The target is a GAF domain-containing protein from Saccharopolyspora, possibly a single domain of it. Its sequence is: MDGRREHTGAPVLGALLSGLVLTVPGAAMGCLSSAAPVRLSLHTDSRAAAIDAGQLREGSGPRVEVARTRRAVHADVTQVRICWPRFARAAREAHVFSFLIVPLTGSPQLDGAVSLYGGRSHAFTDADVTTALRAVAGIRRELLGLAADRTPRRR

The binder is a helical minibinder of 70 residues, which starts as: MTEEQLAAKLLAILATYHGDREEIKEALRKHLSSPEERKAAKEGFAKYLGEGAPDISDEELEEILEEVDA

Predicted structure:
């Protein structure tokens, strides 16, 4: 089986992503990208998808850092202009001034993240970070459910 | 906000605070603060998401919503 399916089982995951963006006041838009256990990419706004895709394509940026370290990153775009200049330029062009990117943790076999992008500096409070960290547990459960559906002999 | 968006908010709250009824109620009061929004979210949940929140029964969700409305 080819691992290039990008939107399998999307309606609930799409609603979870949408709902997260709607409940985090600082989030203007968001993106979910996963390579494992299920390959997919979802977004609330094509600008969020473009910012994420640019980082992954270039191998540089906070989304790539989160994938490498498995640790959440949140900061203002200006704070990362030196280390991630292409990301900072792409973000500014999309009217993004802060970000919160959270890995889908819980297993080394999980490779994915949720990226939230803010339309102002300091958009994400510590409470927002906590909310996002908790919300990815629900997203993770749904992704694992999709993987199980791919192998239906498990009960 | 559309009925579908309100349903997405409800789903996200239930998934985020899974297993903690008091946190769910607090999040509902904050993010779906009017009775009209909560009613629309519940209707949209059934319509657009079906059985999208398997960790909570329809009866339990109704009880939570009634407690918030009280």
């Amino acid at each position: 089986m080819d691992g290039r399916r990008e939107h399998t089982g999307a309606p609930v995951l799409g609603a979870l992503l949408s709902g997260l963006v709607l409940t985090v006041p600082g989030a203007a838009m968001g993106c979910l990208s996963s390579a494992a256990p299920v390959r997919l990419s979802l977004h609330t706004d094509s600008r969020a998808a473009a910012i994420d895709a640019g980082q992954l394509r270039e191998g540089s940026g906070p989304r790539v850092e989160v994938a490498r370290t498995r640790r959440a990153v949140h900061a203002d775009v200006t704070q990362v202009r030196i280390c991630w200049p292409r990301f900072a330029r792409a973000a500014r062009e999309a009217h993004v001034f802060s970000f919160l990117i959270v890995p889908l943790t819980g297993s080394p076999q999980l490779d994915g993240a949720v990226s939230l992008y803010g339309g102002r500096s300091h958009a994400f409070t510590d409470a927002d970070v906590t909310t996002a960290l908790r919300a990815v547990a629900g997203i993770r459960r749904e992704l694992l459910g999709l993987a199980a559906d791919r192998t239906p002999r498990r009960r | 906000m559309t009925e579908e968006q309100l349903a997405a908010k409800l789903l996200a709250i239930l998934a985020t605070y899974h297993g903690d009824r008091e946190e769910i109620k607090e999040a509902l009061r904050k993010h779906l603060s009017s009775p009209e929004e909560r009613k629309a979210a519940k209707e949209g949940f059934a319509k657009y998401l079906g059985e999208g929140a398997p960790d909570i029964s329809d009866e339990e969700l109704e009880e939570i919503l009634e407690e918030v409305d009280a």

The site lies on target helices. It offers a largely nonpolar stretch, including Val12, Ala15, Leu16, Gly19, Leu20 and Leu22, beside the charged Arg134, Arg141 and Glu142. All structures and outcomes here are computed predictions, not laboratory measurements. Each mutant is built on and compared with the current lead, initially the starting design, and all replacements are in the binder.

Q: Is binding predicted to be tighter or looser after K9T/Y17F?

A: Looser. In the binder's first helix, Lys9 rests against target Leu22 and Thr23, which the shorter Thr9 only grazes. Binder Phe17 keeps the tyrosine's contact with target Arg134, and binder Met1 gains one with target Leu22. Lost packing at position 9 is a plausible cause, though the missing tyrosine hydroxyl may also matter.

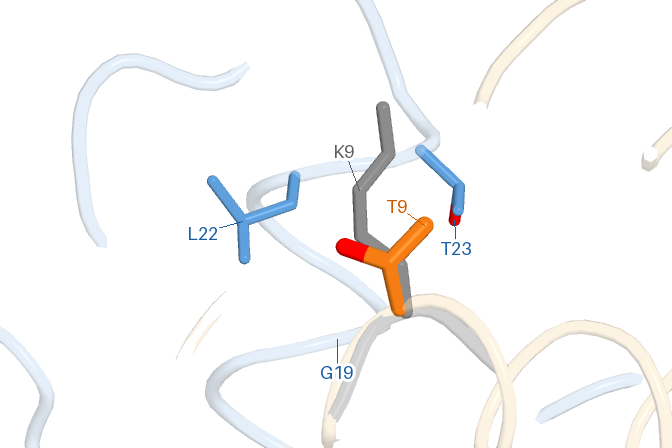
K9T beside target Gly19, Leu22 and Thr23, with the old side chain gray, the new one orange and target residues blue. Dashes in these pictures mark polar contacts in a single prediction; the description keeps to bonds found in a majority of the models.

Q: Is modelled binding worse or better with A8L/T16Y?

A: Far worse. Binder Leu8 keeps the contact with target Ala15 and adds Leu22. Binder Tyr16, like the threonine, meets target Arg134 and Ala135, and it adds hydrogen bonds to the target backbone at Leu16 and Leu20. These gains do not explain the result; perhaps the extra bulk seats the helix poorly.

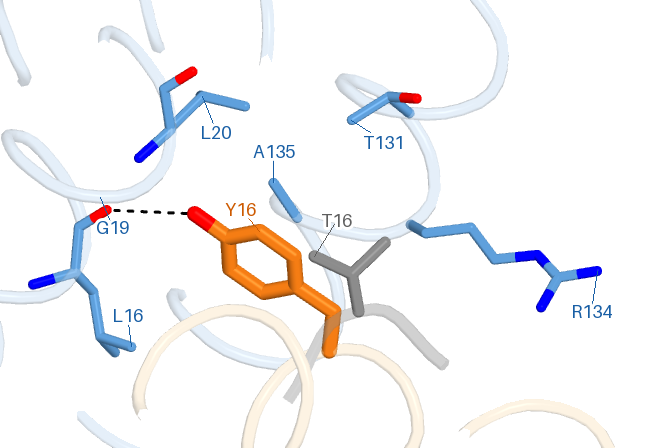
T16Y with target Leu16, Leu20, Arg134 and Ala135.

Q: What happens to predicted affinity when Y17F/G52L is introduced?

A: It falls. Binder Phe17 still lies against target Arg134, while Leu52, in a binder loop, firms up a faint contact with target Val12. Both mutants carrying Y17F fare worse, which casts suspicion on it, but losing a flexible loop glycine could also be costly.

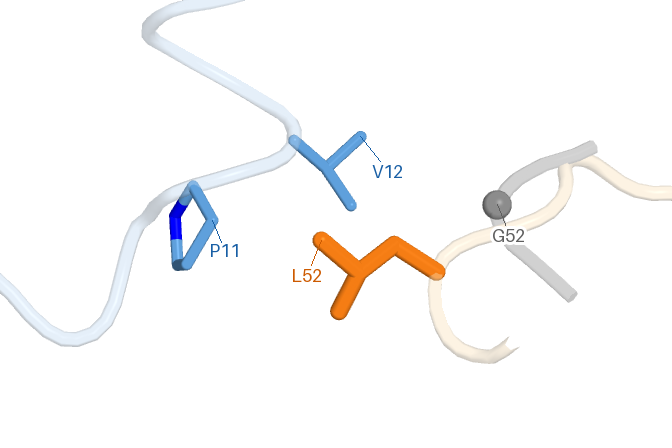
G52L near target Pro11 and Val12.

Q: In short, what is the expected effect of L11F/H18R?

A: It is expected to diminish binding greatly. Binder Phe11 adds target Val12 to the leucine's contacts with Ala15 and Leu16, but binder Ala8 loses target Ala15. In a binder loop, Arg18 brings a positive charge against target Arg141, which the histidine only brushed. Repulsion, crowding or both may be responsible.

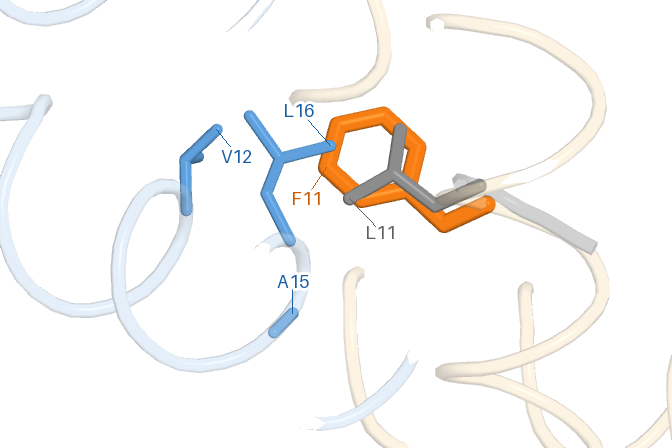
L11F with target Val12, Ala15 and Leu16.

Q: Tighter or looser predicted binding after L11A/D58E?

A: Tighter, and this mutant becomes the current lead. Binder Ala11 gives up most of the leucine's packing against target Ala15 and Leu16, yet binder Ala8 now reaches target Ser18, and binder Ala15 reaches target Leu16. The smaller side chain may let the helix settle closer. Binder Glu58, in the fourth helix, makes no lasting target contact, though a contribution cannot be excluded.

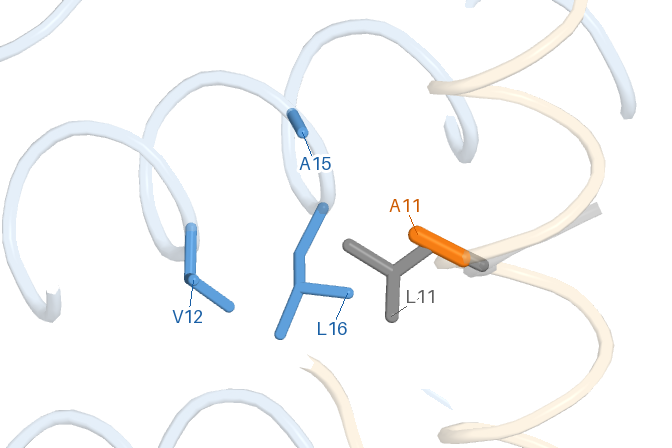
L11A with target Val12, Ala15 and Leu16.

Q: Is computed binding worse or better with A12F/D69A?

A: Better, so both replacements join the current lead. Binder Ala12 meets only target Gly19, whereas Phe12 also spreads across target Leu20, Thr23, Thr131 and Ala135. Glycine has no side chain, so it probably leaves a hollow that the ring can fill. Binder Lys9 loses target Thr23, and position 69 stays off the interface, making the ring the likelier source of the gain.

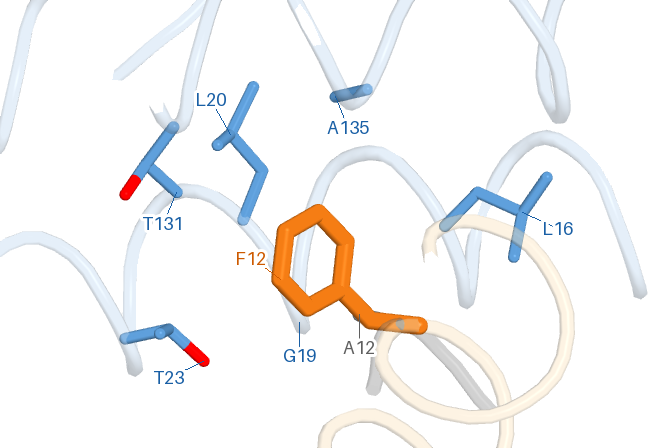
A12F among target Gly19, Leu20, Thr23, Thr131 and Ala135.

Q: What happens to modelled affinity with S33A/E43K?

A: It holds about steady, and the current lead stays. Neither binder position, in a loop and the third helix respectively, engages the target before or after. Elsewhere, binder Tyr48 picks up target Val12 and Ala15 as binder Leu49 lets go of the latter.

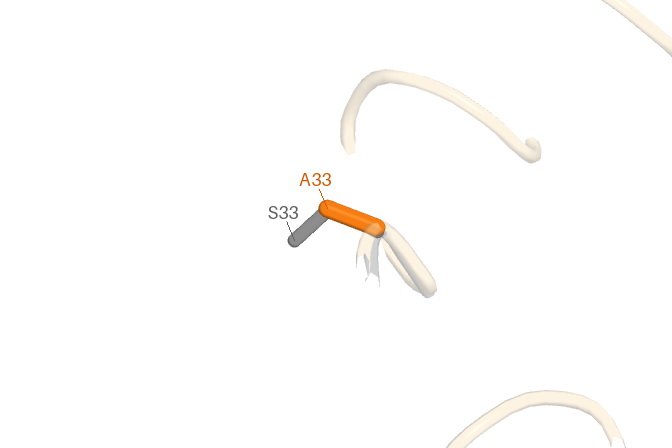
S33A, with no target residue near enough to draw.

Q: Briefly, what effect is expected from S34T/D55N?

A: Essentially none, so neither is kept. Both are mild changes in binder loops, and neither the old nor the new side chains hold a contact with the target.

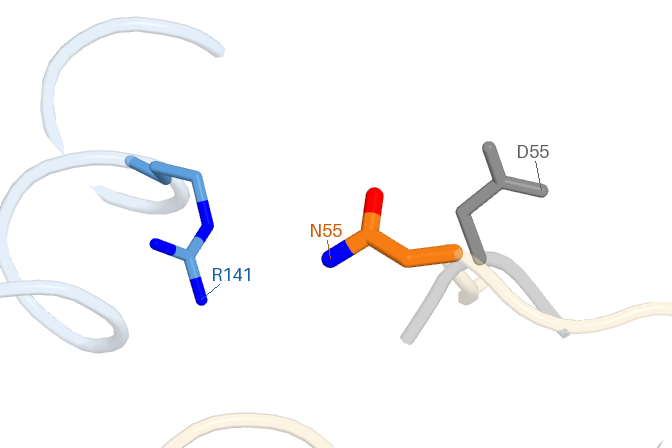
D55N with target Arg141.

Q: Is binding predicted to be tighter or looser after L28I/A40Q?

A: Neither, really, and the current lead stands. These positions in the binder's second and third helices have no persistent contact with the target in either form, which may be why the changes are tolerated.

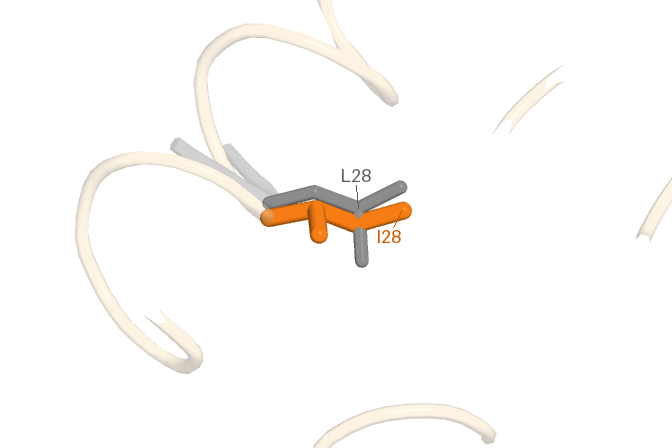
L28I, with no target residue within drawing range.

Q: Is predicted binding worse or better with K9Y/E23S?

A: Much worse. Glu23, in the binder's second helix, forms a salt bridge with target Arg134 that the short, neutral serine cannot make. Binder Tyr9 keeps target Leu22 and adds Thr23, but binder Ala8, Phe12 and Thr16 lose target Ser18, Thr131 and Ala135, respectively. Both the missing charge pair and a disturbed first helix could contribute.

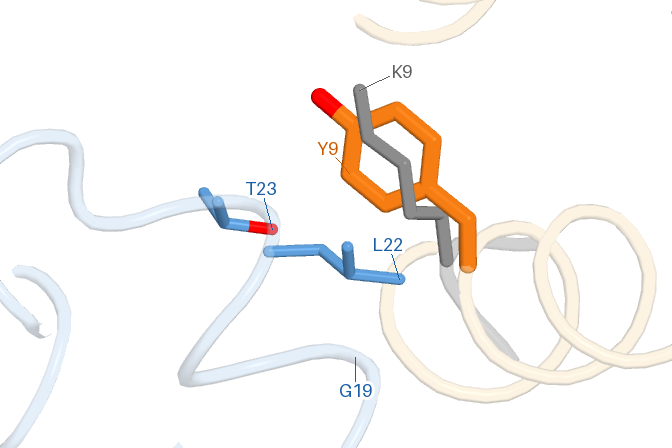
K9Y beside target Gly19, Leu22 and Thr23.

Q: What happens to computed affinity when F12Y/A15I is introduced?

A: It falls. Binder Tyr12 keeps most of the phenylalanine's contacts but loses target Thr131. Binder Ile15 retains the backbone hydrogen bond to target Arg141 and adds target Gly138 and Glu142, while binder Ala8 loses target Ser18. The added hydroxyl may fit the hollow poorly, or the branched isoleucine may shift the helix.

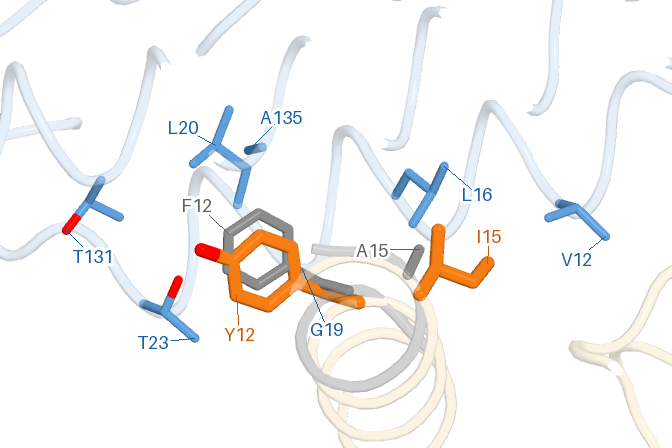
F12Y and A15I with target Leu16, Gly19, Leu20, Thr23, Thr131 and Ala135.

Q: What is the expected effect of Q5L/K9Y?

A: It is expected to weaken binding sharply. Binder Leu5 only skims target Leu22, where the glutamine sat snugly. Binder Tyr9 still meets that leucine, but binder Ala8, Phe12 and His31 lose target Ser18, Thr131 and Thr23, respectively. The first two losses occur in both K9Y mutants, suggesting that this ring unsettles its neighbours.

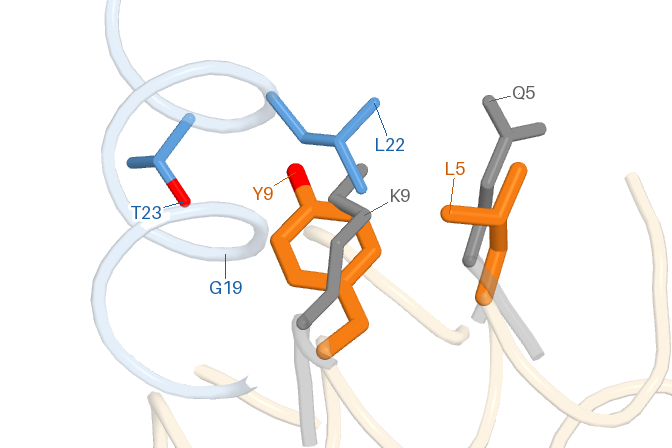
Q5L and K9Y beside target Gly19, Leu22 and Thr23.

Q: Tighter or looser modelled binding after Q5W/F12T?

A: Far looser. Binder Trp5 preserves the contact with target Leu22. Binder Thr12 hydrogen-bonds to the target backbone at Leu16 and Leu20, but of the phenylalanine's broad packing only target Gly19 remains. Polar bonds seem a poor substitute for the ring, although the bulky tryptophan may share the blame.

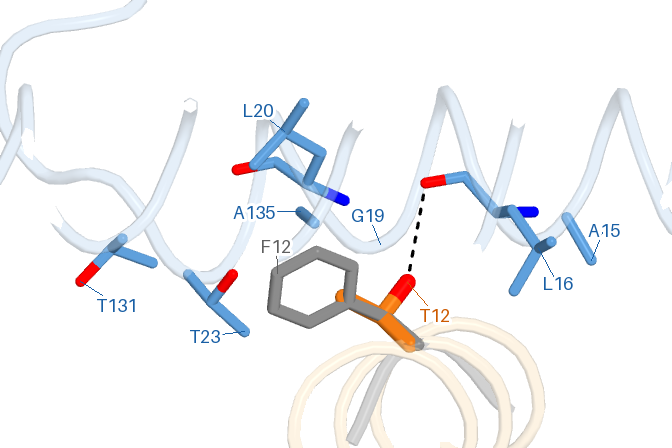
F12T among target Leu16, Gly19, Leu20, Thr23, Thr131 and Ala135.

Q: Is computed binding worse or better with E3K/E58V?

A: Neither; it is about unchanged, and the current lead remains. Both replacements remove negative charges at binder positions that do not engage the target. Binder Tyr48 gains target Val12 and Ala15, while binder Thr16 and Leu49 lose target Ala135 and Ala15, respectively, in what looks like an even trade.

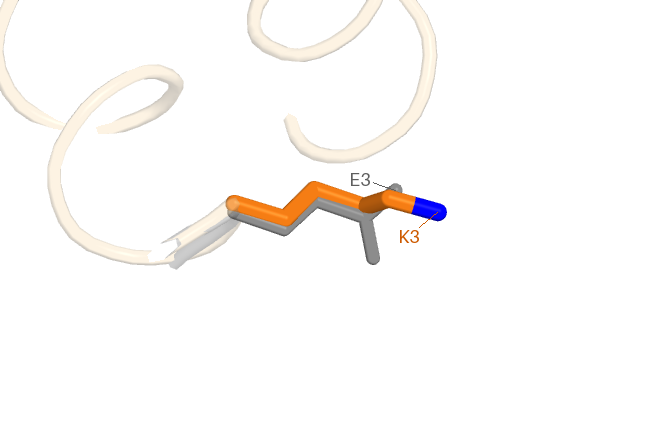
E3K, with no target residue close enough to show.

Q: What happens to predicted affinity with H18V/A53M?

A: It stays roughly level, so neither is carried forward. In the binder's loops, Val18 loosens the histidine's contact with target Arg141, while Met53 reaches target Val12 more fully than alanine does. Binder Asp55 also comes near the like-charged target Glu142. These effects may cancel, or each may be minor.

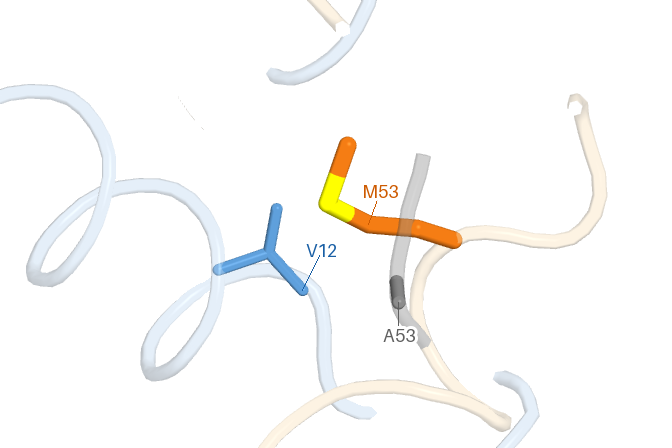
A53M near target Val12.

Q: In short, what effect is expected from A11I/A15W?

A: Little or none. Binder Ile11 presses against target Ala15 and Leu16, which the alanine hardly reaches. Binder Trp15 keeps the existing contacts, adds target Val12 and Gly138, and hydrogen-bonds to target Glu142. Binder Tyr48 gains target Pro11 and Ala15 as binder Leu49 loses the latter. Larger residues can apparently fit here together, but their added contacts bring no clear predicted benefit.

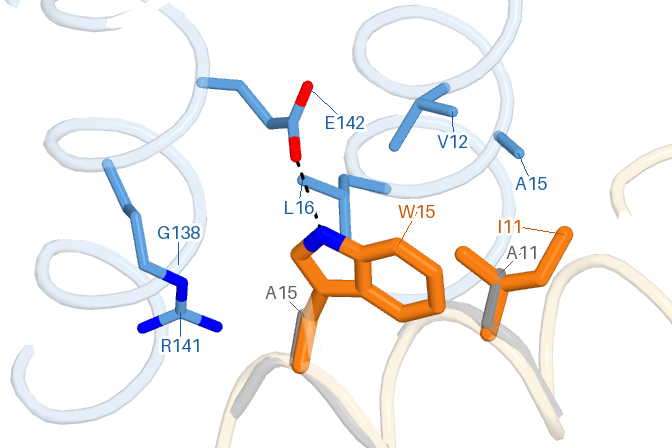
A11I and A15W with target Val12, Ala15, Leu16, Gly138, Arg141 and Glu142.

The best design overall carries L11A/A12F/D58E/D69A. It is predicted to bind better than the start, with a confidently modelled interface. Its sequence is: MTEEQLAAKLAFILATYHGDREEIKEALRKHLSSPEERKAAKEGFAKYLGEGAPDISEEELEEILEEVAA

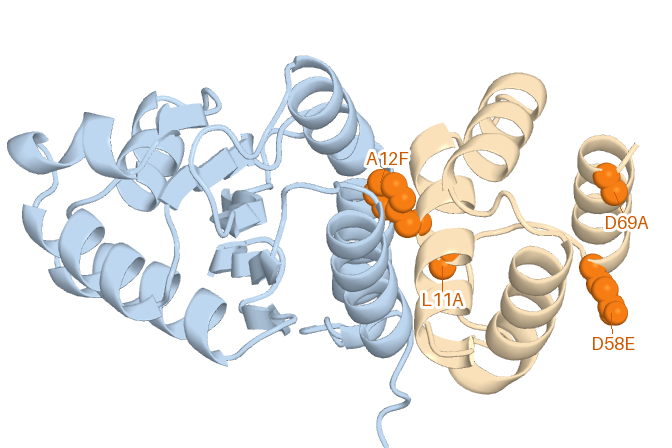
The whole final complex, with the target pale blue, the binder pale orange and side chains that differ from the start as orange spheres.

Against this target, the predictions favor a binder whose first helix lays a nonpolar ring, Phe12, over target Gly19 and its neighbours. They favor alanine at binder position 11 over the starting leucine, although isoleucine is tolerated alongside Trp15. Around that core, the best design rests binder Ala8 against target Ala15 and Ser18, and the long, flexible binder Gln5 and Lys9 against target Leu22. Target Arg134 is met by packing from binder Thr16 and Tyr17 and by the negative charge of binder Glu23, while target Arg141 hydrogen-bonds to the binder backbone at position 15.

Because the replacements come in pairs, the cautions are inferences. The predictions disfavor mutants with threonine or tyrosine at binder positions 9 or 12, added bulk at 8 and 16 together, phenylalanine at 11 or 17, a positive charge beside target Arg141, or no salt bridge to target Arg134. Changes confined to positions off the interface make little predicted difference, and extra contacts alone do not reliably improve a design.